Designing a minibinder for a Lactococcus dithiol-disulfide isomerase

The target is a dithiol-disulfide isomerase from Lactococcus.

Target sequence: MLEIHLYFTPMLDNLDEFDRNDWYLYPVVNLSAAKACRDQAQYPKTVEYLNACSDRLEKIALDFFTVNLYGRKFGRKFILQLQNNLTVSRLLDYNNSERKKILTEIGLSTSEFKVFRDYSKHVLKDSLHQFYENNFTQTPSGIVLTESEELHLAHIEAENLKTFIEKLEKTA

Starting binder sequence: SAAERRRYRRRFAEFEAFRQRRTQQLLQVFADARNSPPGRPTAADEERIAELIAQLYRAFDDFKAFERRFRASRR

A model of the two together, with the target as the first chain:
């Protein structure tokens, strides 16, 4: 059975295009992601808005890793609900009030984010290091683990990844 | 090899189970503190919270060290 790790940009790479609940998810927060969000959202092309987008993407990623502690299904639901509630043009509207709304919508009643903040920062830092150590530079990117191989799929669209996985499952 | 993949998956499952269990213990400390006067963690509760978080850090780092070694051996 295949094990799949997906690196994605929270407000740009729609998870509903990926049809699997059991994938491992890694939000990527870097300069390229912040620039892409700012540009697609049509925010002013200033350093202030670049930094604001970067900070908000980081908040989303840290909140994801905290929610993910409660179970990977909740982490996935969190991102899906976030993407359903907010388009990238509203990235800067994400705040603690929106987080509480999302948590209610996915059936998770917790507010213990502060205590997990440093742990989530540690996980996020490691996740980004792994992204670059795998020679990825853009999202979405994936790692497919088979019985004998580790396959790296840089900058791959959802349909291409799906087709690739189907081909691997047939030739097993 | 299939045996190496099974070893990786077992080790990952053990890490995930440990992480989930320690997270549940942390949430229980917060719940008990809210339900007891004064409604917030005592100094003893805060020490336990810190210990459980340290265990999460160590378990994460131990698993990541294993994962790096596993990948290097498979190259």
């Amino acid at each position: 059975m295949l094990e799949i790790h997906l690196y994605f940009t929270p407000m740009l790479d729609n998870l509903d295009e990926f049809d699997r609940n059991d994938w491992y998810l890694y939000p990527v927060v870097n300069l390229s992601a912040a620039k892409a969000c700012r540009d697609q959202a049509q925010y002013p092309k200033t350093v202030e808005y670049l930094n604001a987008c970067s900070d908000r993407l980081e908040k989303i990623a840290l909140d994801f890793f905290t929610v993910n502690l409660y179970g990977r299904k909740f982490g996935r639901k969190f991102i899906l609900q976030l993407q359903n509630n907010l388009t990238v043009s509203r990235l800067l509207d994400y705040n603690n009030s929106e987080r509480k709304k999302i948590l209610t919508e996915i059936g998770l009643s917790t507010s213990e984010f502060k205590v997990f903040r440093d742990y989530s920062k540690h996980v996020l830092k490691d996740s980004l290091h792994q992204f670059y150590e795998n020679n990825f530079t853009q999202t979405p990117s994936g790692i497919v683990l088979t019985e004998s191989e580790e396959l790296h799929l840089a900058h791959i669209e959802a349909e291409n990844l799906k087709t690739f996985i189907e081909k691997l499952e047939k030739t097993a | 090899s299939a045996a190496e993949r099974r070893r990786y998956r077992r080790r990952f499952a053990e890490f995930e189970a440990f992480r989930q269990r320690r997270t549940q213990q942390l949430l229980q400390v917060f719940a008990d503190a809210r339900n007891s006067p004064p409604g917030r963690p005592t100094a003893a509760d805060e020490e336990r919270i810190a210990e459980l978080i340290a265990q999460l850090y160590r378990a994460f780092d131990d698993f990541k060290a294993f994962e790096r070694r596993f990948r290097a051996s498979r190259r």

All structures and mutation effects described here come from computation, and none has been measured in the lab.

Trial 1. What happens when the binder changes Arg9 to Gln and Lys64 to Ile? Arg9 forms a salt bridge with target Glu3 and a hydrogen bond to the backbone of target Met1. Lys64 lies against target Asp126 and pairs with its charge.

Result: Predicted affinity decreases sharply, and the starting sequence remains the working design. The variant cannot be placed reliably on the target. Each mutation removes a positive charge facing an acidic residue, a plausible cause, though their effects cannot be separated.

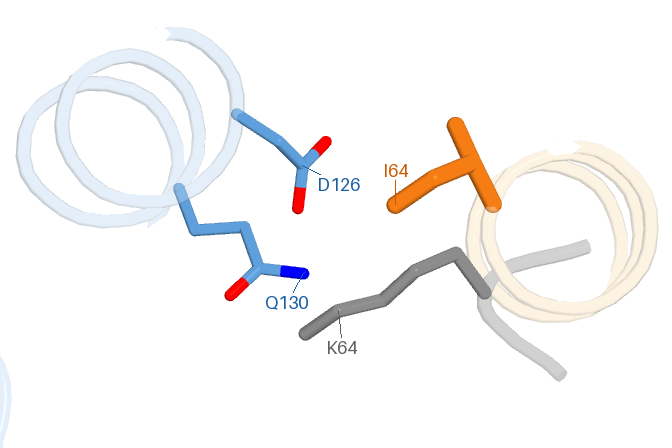
Lys64 to Ile, with the old side chain in gray, the new one in orange, and target Asp126 and Gln130 in blue. These views use one predicted model apiece and draw its polar contacts as dashes; the discussion ignores those that don't recur across predictions.

Trial 2. How does the binder fare with Glu16 to Trp and Arg71 to Gly? Glu16 only grazes target Arg72, while Arg71 rests on target Glu150 in a salt bridge.

Result: The pair is predicted to be deleterious and is dropped. Trp16 reaches target Tyr24, Asn68 and Arg72, but Gly71 holds no lasting contact, and binder Arg5 loses its polar links to the target. The missing bridge to Glu150, or glycine's tendency to loosen a helix, may outweigh the added packing.

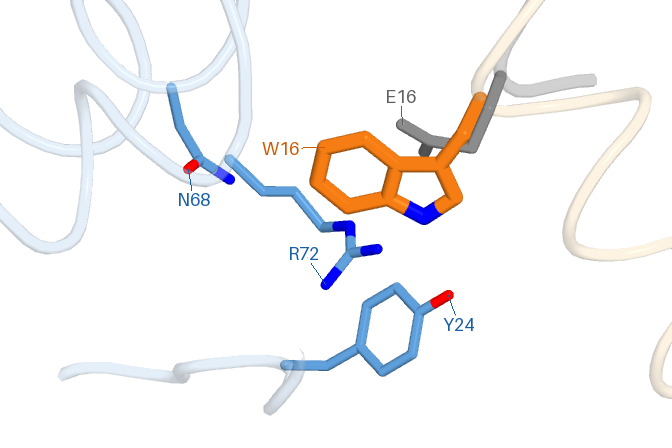
Glu16 to Trp beside target Tyr24, Asn68 and Arg72.

Trial 3. What about Arg5 to His with Leu26 to Ile? Arg5 bridges to target Glu3 and lies along target Leu145, Thr146 and Glu147, hydrogen bonding to the Thr146 backbone. Leu26 touches target Phe116.

Result: This variant is predicted to bind far better and becomes the working design. Binder His5 settles against the target loop from Glu147 to Glu149, with hydrogen bonds to the backbone of Ser148 and Glu150. Ile26 keeps the Phe116 contact, and binder Phe12 and Glu16 gain packing on the target's strands. A compact ring that can hydrogen bond may suit this loop better than a long arginine, although Ile26 could also contribute.

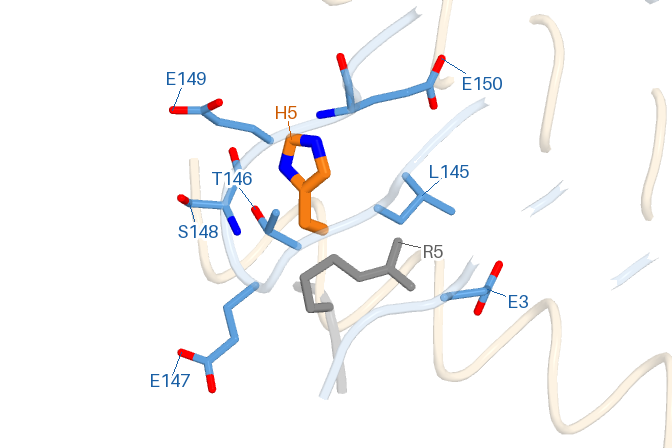
Arg5 to His with target Glu3 and the stretch from Leu145 to Glu150.

Trial 4. What follows from Ala2 to Lys and Phe30 to His? Ala2 sits against target Ser148, and Phe30 against target Glu112 and Val115.

Result: The predicted effect is negative, so neither is kept. Lys2 forms a salt bridge with target Glu147, and His30 retains its predecessor's partners. However, binder Phe12 loses contact with target His5, and binder Glu16 with target Tyr24. A new charge pair may not repay disturbed packing elsewhere.

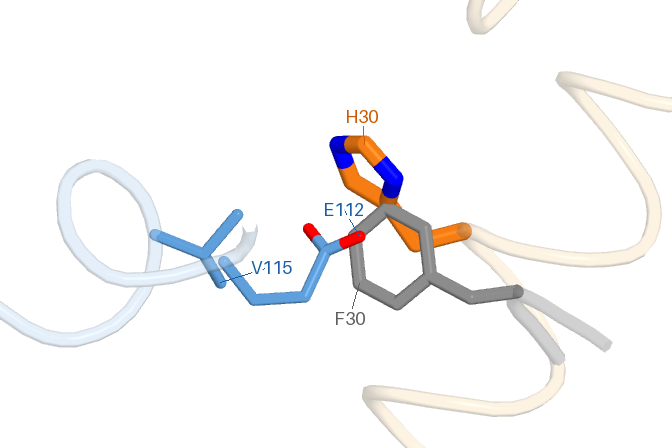
Phe30 to His next to target Glu112 and Val115.

Trial 5. What do Lys64 to Glu and Arg74 to Phe do? Lys64 pairs with target Asp126, whereas Arg74 only brushes target Glu150.

Result: They are predicted to destabilize the complex severely and are discarded. No dependable bound structure emerges. Glu64 would put a negative charge beside Asp126, and the large loss in trial 1 also involved removing this lysine. That suggests its charge matters, though it is never changed alone.

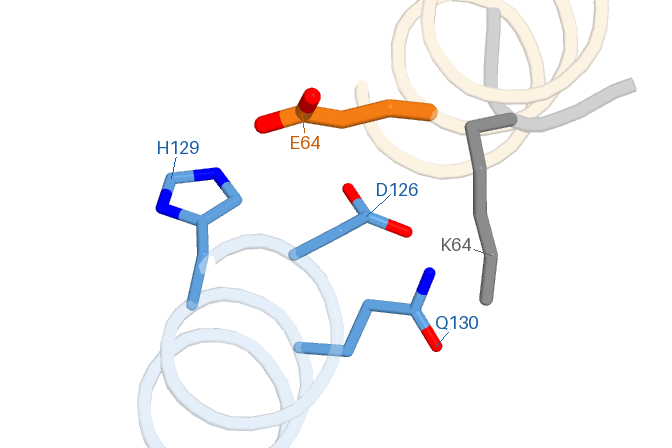
Lys64 to Glu near target Asp126, His129 and Gln130.

Trial 6. How do Ala2 to Leu and Arg19 to Gln compare with the working design? Ala2 contacts target Ser148. Arg19 leans on target Leu69 and hydrogen bonds to the backbone of target Asn68.

Result: Predicted affinity increases, and both mutations join the working design. Leu2 lies against target Glu147. Gln19 keeps Leu69 and adds packing and a hydrogen bond with target Tyr119, while binder Glu16 gains a salt bridge to target Arg72. Removing a positive charge near Arg72 may favor that bridge, but the credit cannot be divided between the mutations.

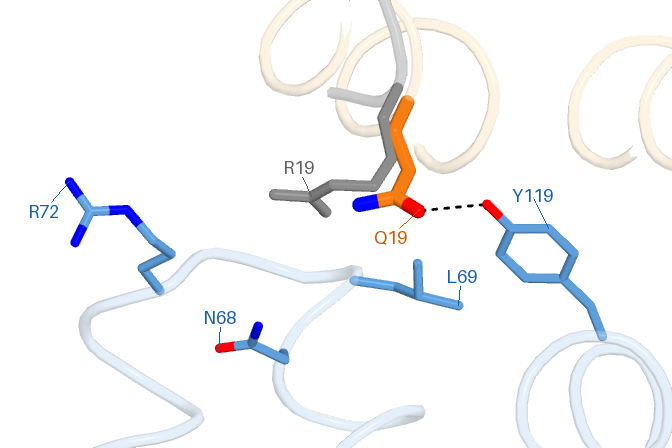
Arg19 to Gln among target Asn68, Leu69, Arg72 and Tyr119.

Trial 7. What if the reversal Leu2 to Ala accompanies His5 to Phe? Both binder residues touch target Glu147, and the histidine also packs and hydrogen bonds along the backbone of target Ser148 and Glu149.

Result: The combination is predicted to be neutral and is not adopted. Ala2 makes little contact. Phe5 covers target Leu145 and Glu147 through Glu150, so broader packing may compensate for the lost hydrogen bonds.

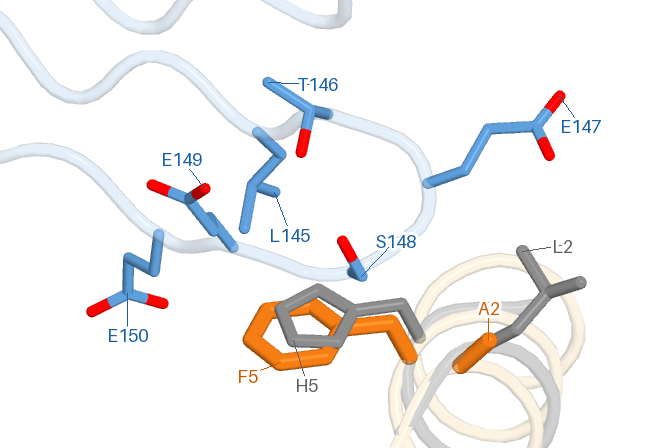
His5 to Phe and Leu2 to Ala along target Leu145 through Glu150.

Trial 8. What comes of Gln24 to Met and Tyr57 to Thr? Gln24 skims target Tyr70. Tyr57 nestles against target Tyr119 and His122 and hydrogen bonds to the target backbone at Asp118 and Tyr119.

Result: Predicted affinity hardly moves, and the working design stands. Met24 finds no stable partner, and Thr57 retains only His122. New contacts from binder Tyr8 and Phe12 to target Glu3 may offset the loss.

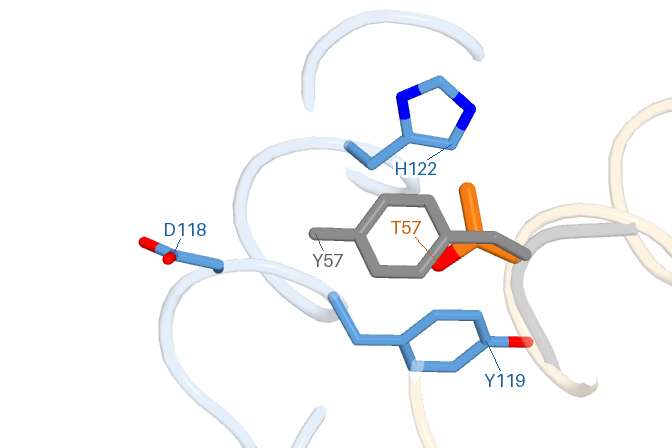
Tyr57 to Thr beside target Asp118, Tyr119 and His122.

Trial 9. How does the complex respond to Gln20 to Leu and Phe30 to Ala? Gln20 lightly touches target Leu69 and Tyr70, and Phe30 covers target Glu112 and Val115.

Result: The predicted effect is neutral, and neither is carried forward. Leu20 rests on Tyr70, while Ala30 reaches only Glu112. Either the ring at position 30 contributes little or the new packing makes up for it.

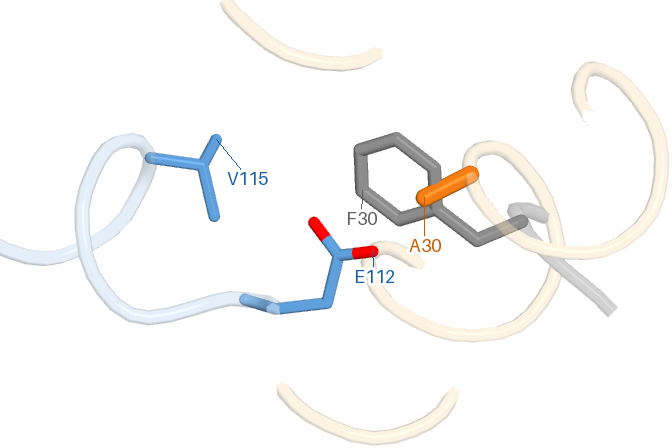
Phe30 to Ala with target Glu112 and Val115.

Trial 10. What is the effect of Glu16 to Phe and Ile53 to Phe? Glu16 contacts target Tyr24 and bridges to target Arg72, while Ile53 touches target Phe116.

Result: The variant is predicted to bind about equally well and is set aside. Phe16 meets target Tyr24, Asn68 and Arg72, and Phe53 spans target Val115, Phe116 and Tyr119. The extra aromatic surface may simply balance the surrendered salt bridge.

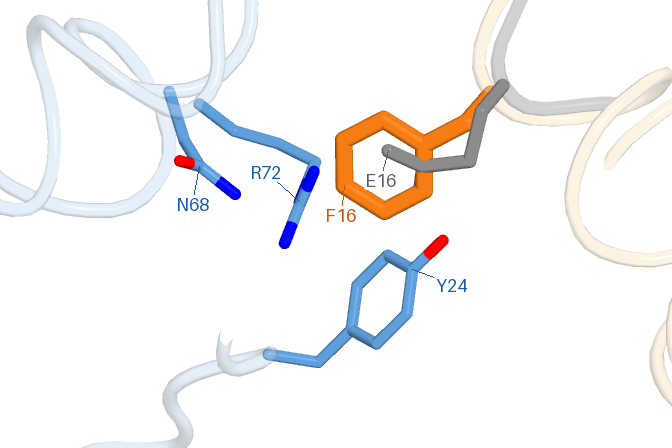
Glu16 to Phe near target Tyr24, Asn68 and Arg72.

Trial 11. What about Phe12 to Thr together with Phe30 to Trp? Phe12 sits on the target's strand residues His5 and Tyr24, and Phe30 on its helical Glu112 and Val115.

Result: Predicted binding is essentially unchanged, so the working design stays. Thr12 scarcely reaches Tyr24, and the larger Trp30 finds no new partners. Hydrogen bonds from binder Tyr8 to target Glu3 and binder Glu16 to target Tyr24 appear, perhaps compensating for the missing ring.

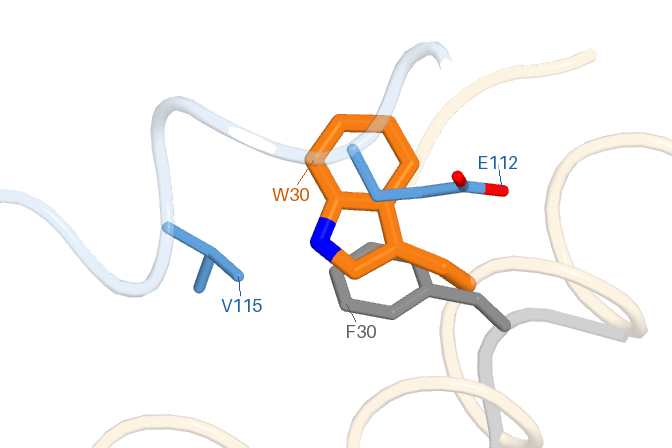
Phe30 to Trp beside target Glu112 and Val115.

Trial 12. How do Phe30 to Leu and Leu56 to Met fare? Phe30 contacts target Glu112 and Val115, and Leu56 lies against target Tyr119.

Result: These mutations are predicted to be neutral and are not retained. Leu30 keeps the same neighbors, while Met56 adds target Leu69 and Phe116. Both swaps preserve hydrophobic character, which may be all this patch needs.

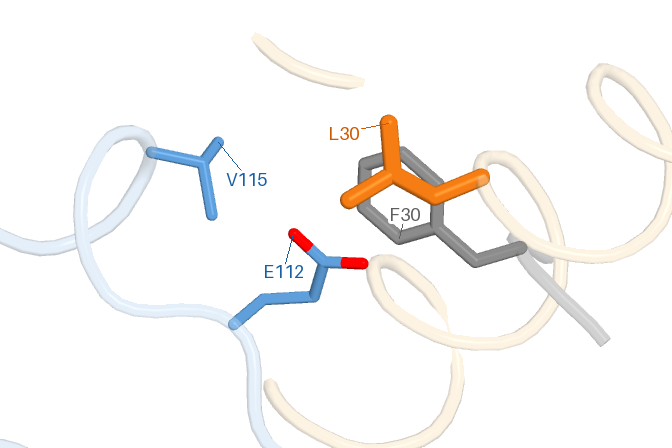
Phe30 to Leu near target Glu112 and Val115.

Trial 13. What happens with Tyr57 to Ala and Phe60 to His? Both rings lie on one target helix. Tyr57 engages its Asp118, Tyr119 and His122, and Phe60 covers its Tyr119, His122, Val123 and Asp126.

Result: The variant is predicted to bind worse and is rejected. Ala57 nearly loses touch with the target. His60 keeps Tyr119 and Val123 and hydrogen bonds to Asp126, but neither new residue packs against His122. Binder Arg9 also loses its bridge to target Glu3. Since Thr57 is tolerated in trial 8, the cost may come from the more polar residue at 60 or from weakening both positions together.

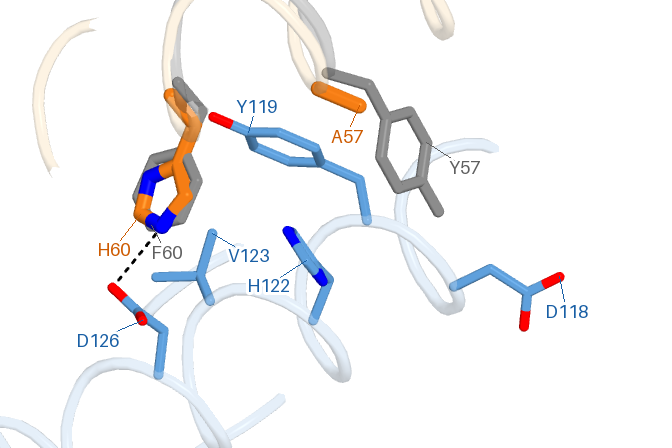
Phe60 to His and Tyr57 to Ala with target Asp118, Tyr119, His122, Val123 and Asp126.

Trial 14. What do Leu27 to Phe and Arg71 to Pro bring? Leu27 fits among target Tyr70, Glu112 and Phe116, and Arg71 pairs with target Glu150.

Result: They are predicted to destabilize the complex and are left out. Phe27 keeps Tyr70 and Phe116 but loses Glu112, and Pro71 makes no sustained contact. As with glycine in trial 2, the lost salt bridge and a residue poorly suited to helices are both plausible causes, and Phe27 may share the blame.

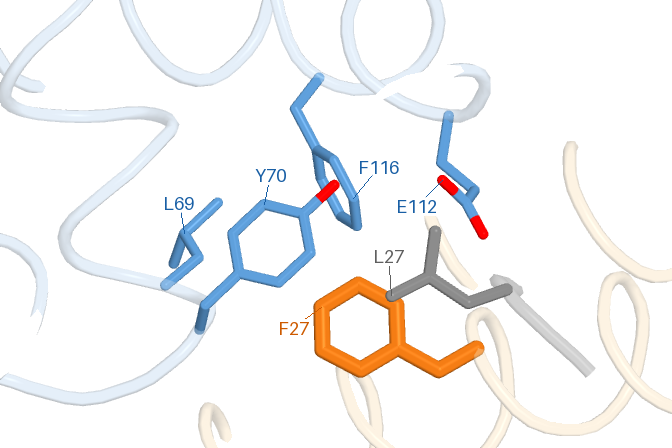
Leu27 to Phe among target Leu69, Tyr70, Glu112 and Phe116.

Trial 15. How does the binder respond to Phe30 to Lys and Arg68 to Gln? Phe30 rests on target Glu112 and Val115, while Arg68 has only glancing contact with target Asp126, Gln130 and Glu133.

Result: Predicted affinity stays about level, and the working design is unchanged. Lys30 touches Glu112 without forming a salt bridge, and Gln68 has no regular partner. Neither original side chain appears essential.

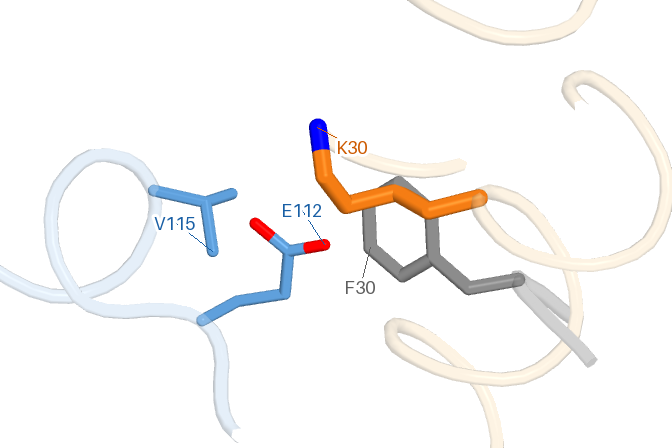
Phe30 to Lys next to target Glu112 and Val115.

The best design overall comes from trial 6. It carries Ala2 to Leu, Arg5 to His, Arg19 to Gln and Leu26 to Ile, has a confidently modelled interface, and is predicted to bind far better than the start.

Final binder sequence: SLAEHRRYRRRFAEFEAFQQRRTQQILQVFADARNSPPGRPTAADEERIAELIAQLYRAFDDFKAFERRFRASRR

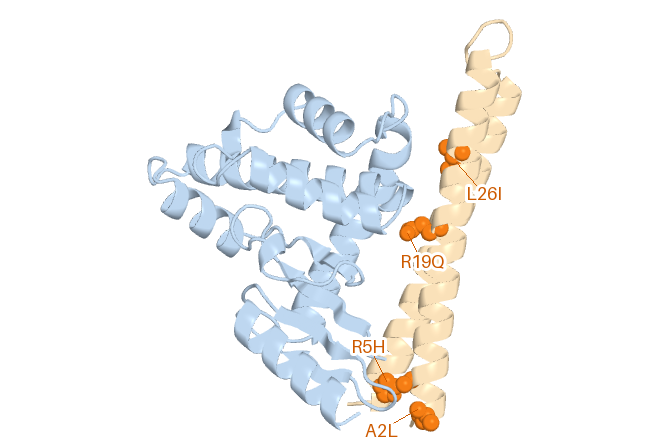
The final complex, with the target in pale blue, the binder in pale orange, and side chains that differ from the start as orange spheres.

What does this target want from a binder? Because the mutations come in pairs, the lessons for single positions are inferences. The predictions favor positive side chains at binder positions 9, 64 and 71, facing target Glu3, Asp126 and Glu150. They also favor a hydrophobic face, with binder Ile26, Leu27, Ile53 and Leu56 around target Phe116 and Tyr119, and a nonpolar ring at 60 against target His122 and Val123. Along the target loop around Glu147, they favor a ring at binder position 5, either histidine or phenylalanine. At 19, they lean toward a neutral glutamine that can hydrogen bond to target Tyr119.

Binder position 30 accepts small, large and charged residues, and threonine is tolerated at 12 or 57. Extra bulk at 16 and 53 brings no predicted gain. The predictions argue against removing or reversing the charge at 64, placing glycine or proline at 71, and giving up Tyr57 and Phe60 together.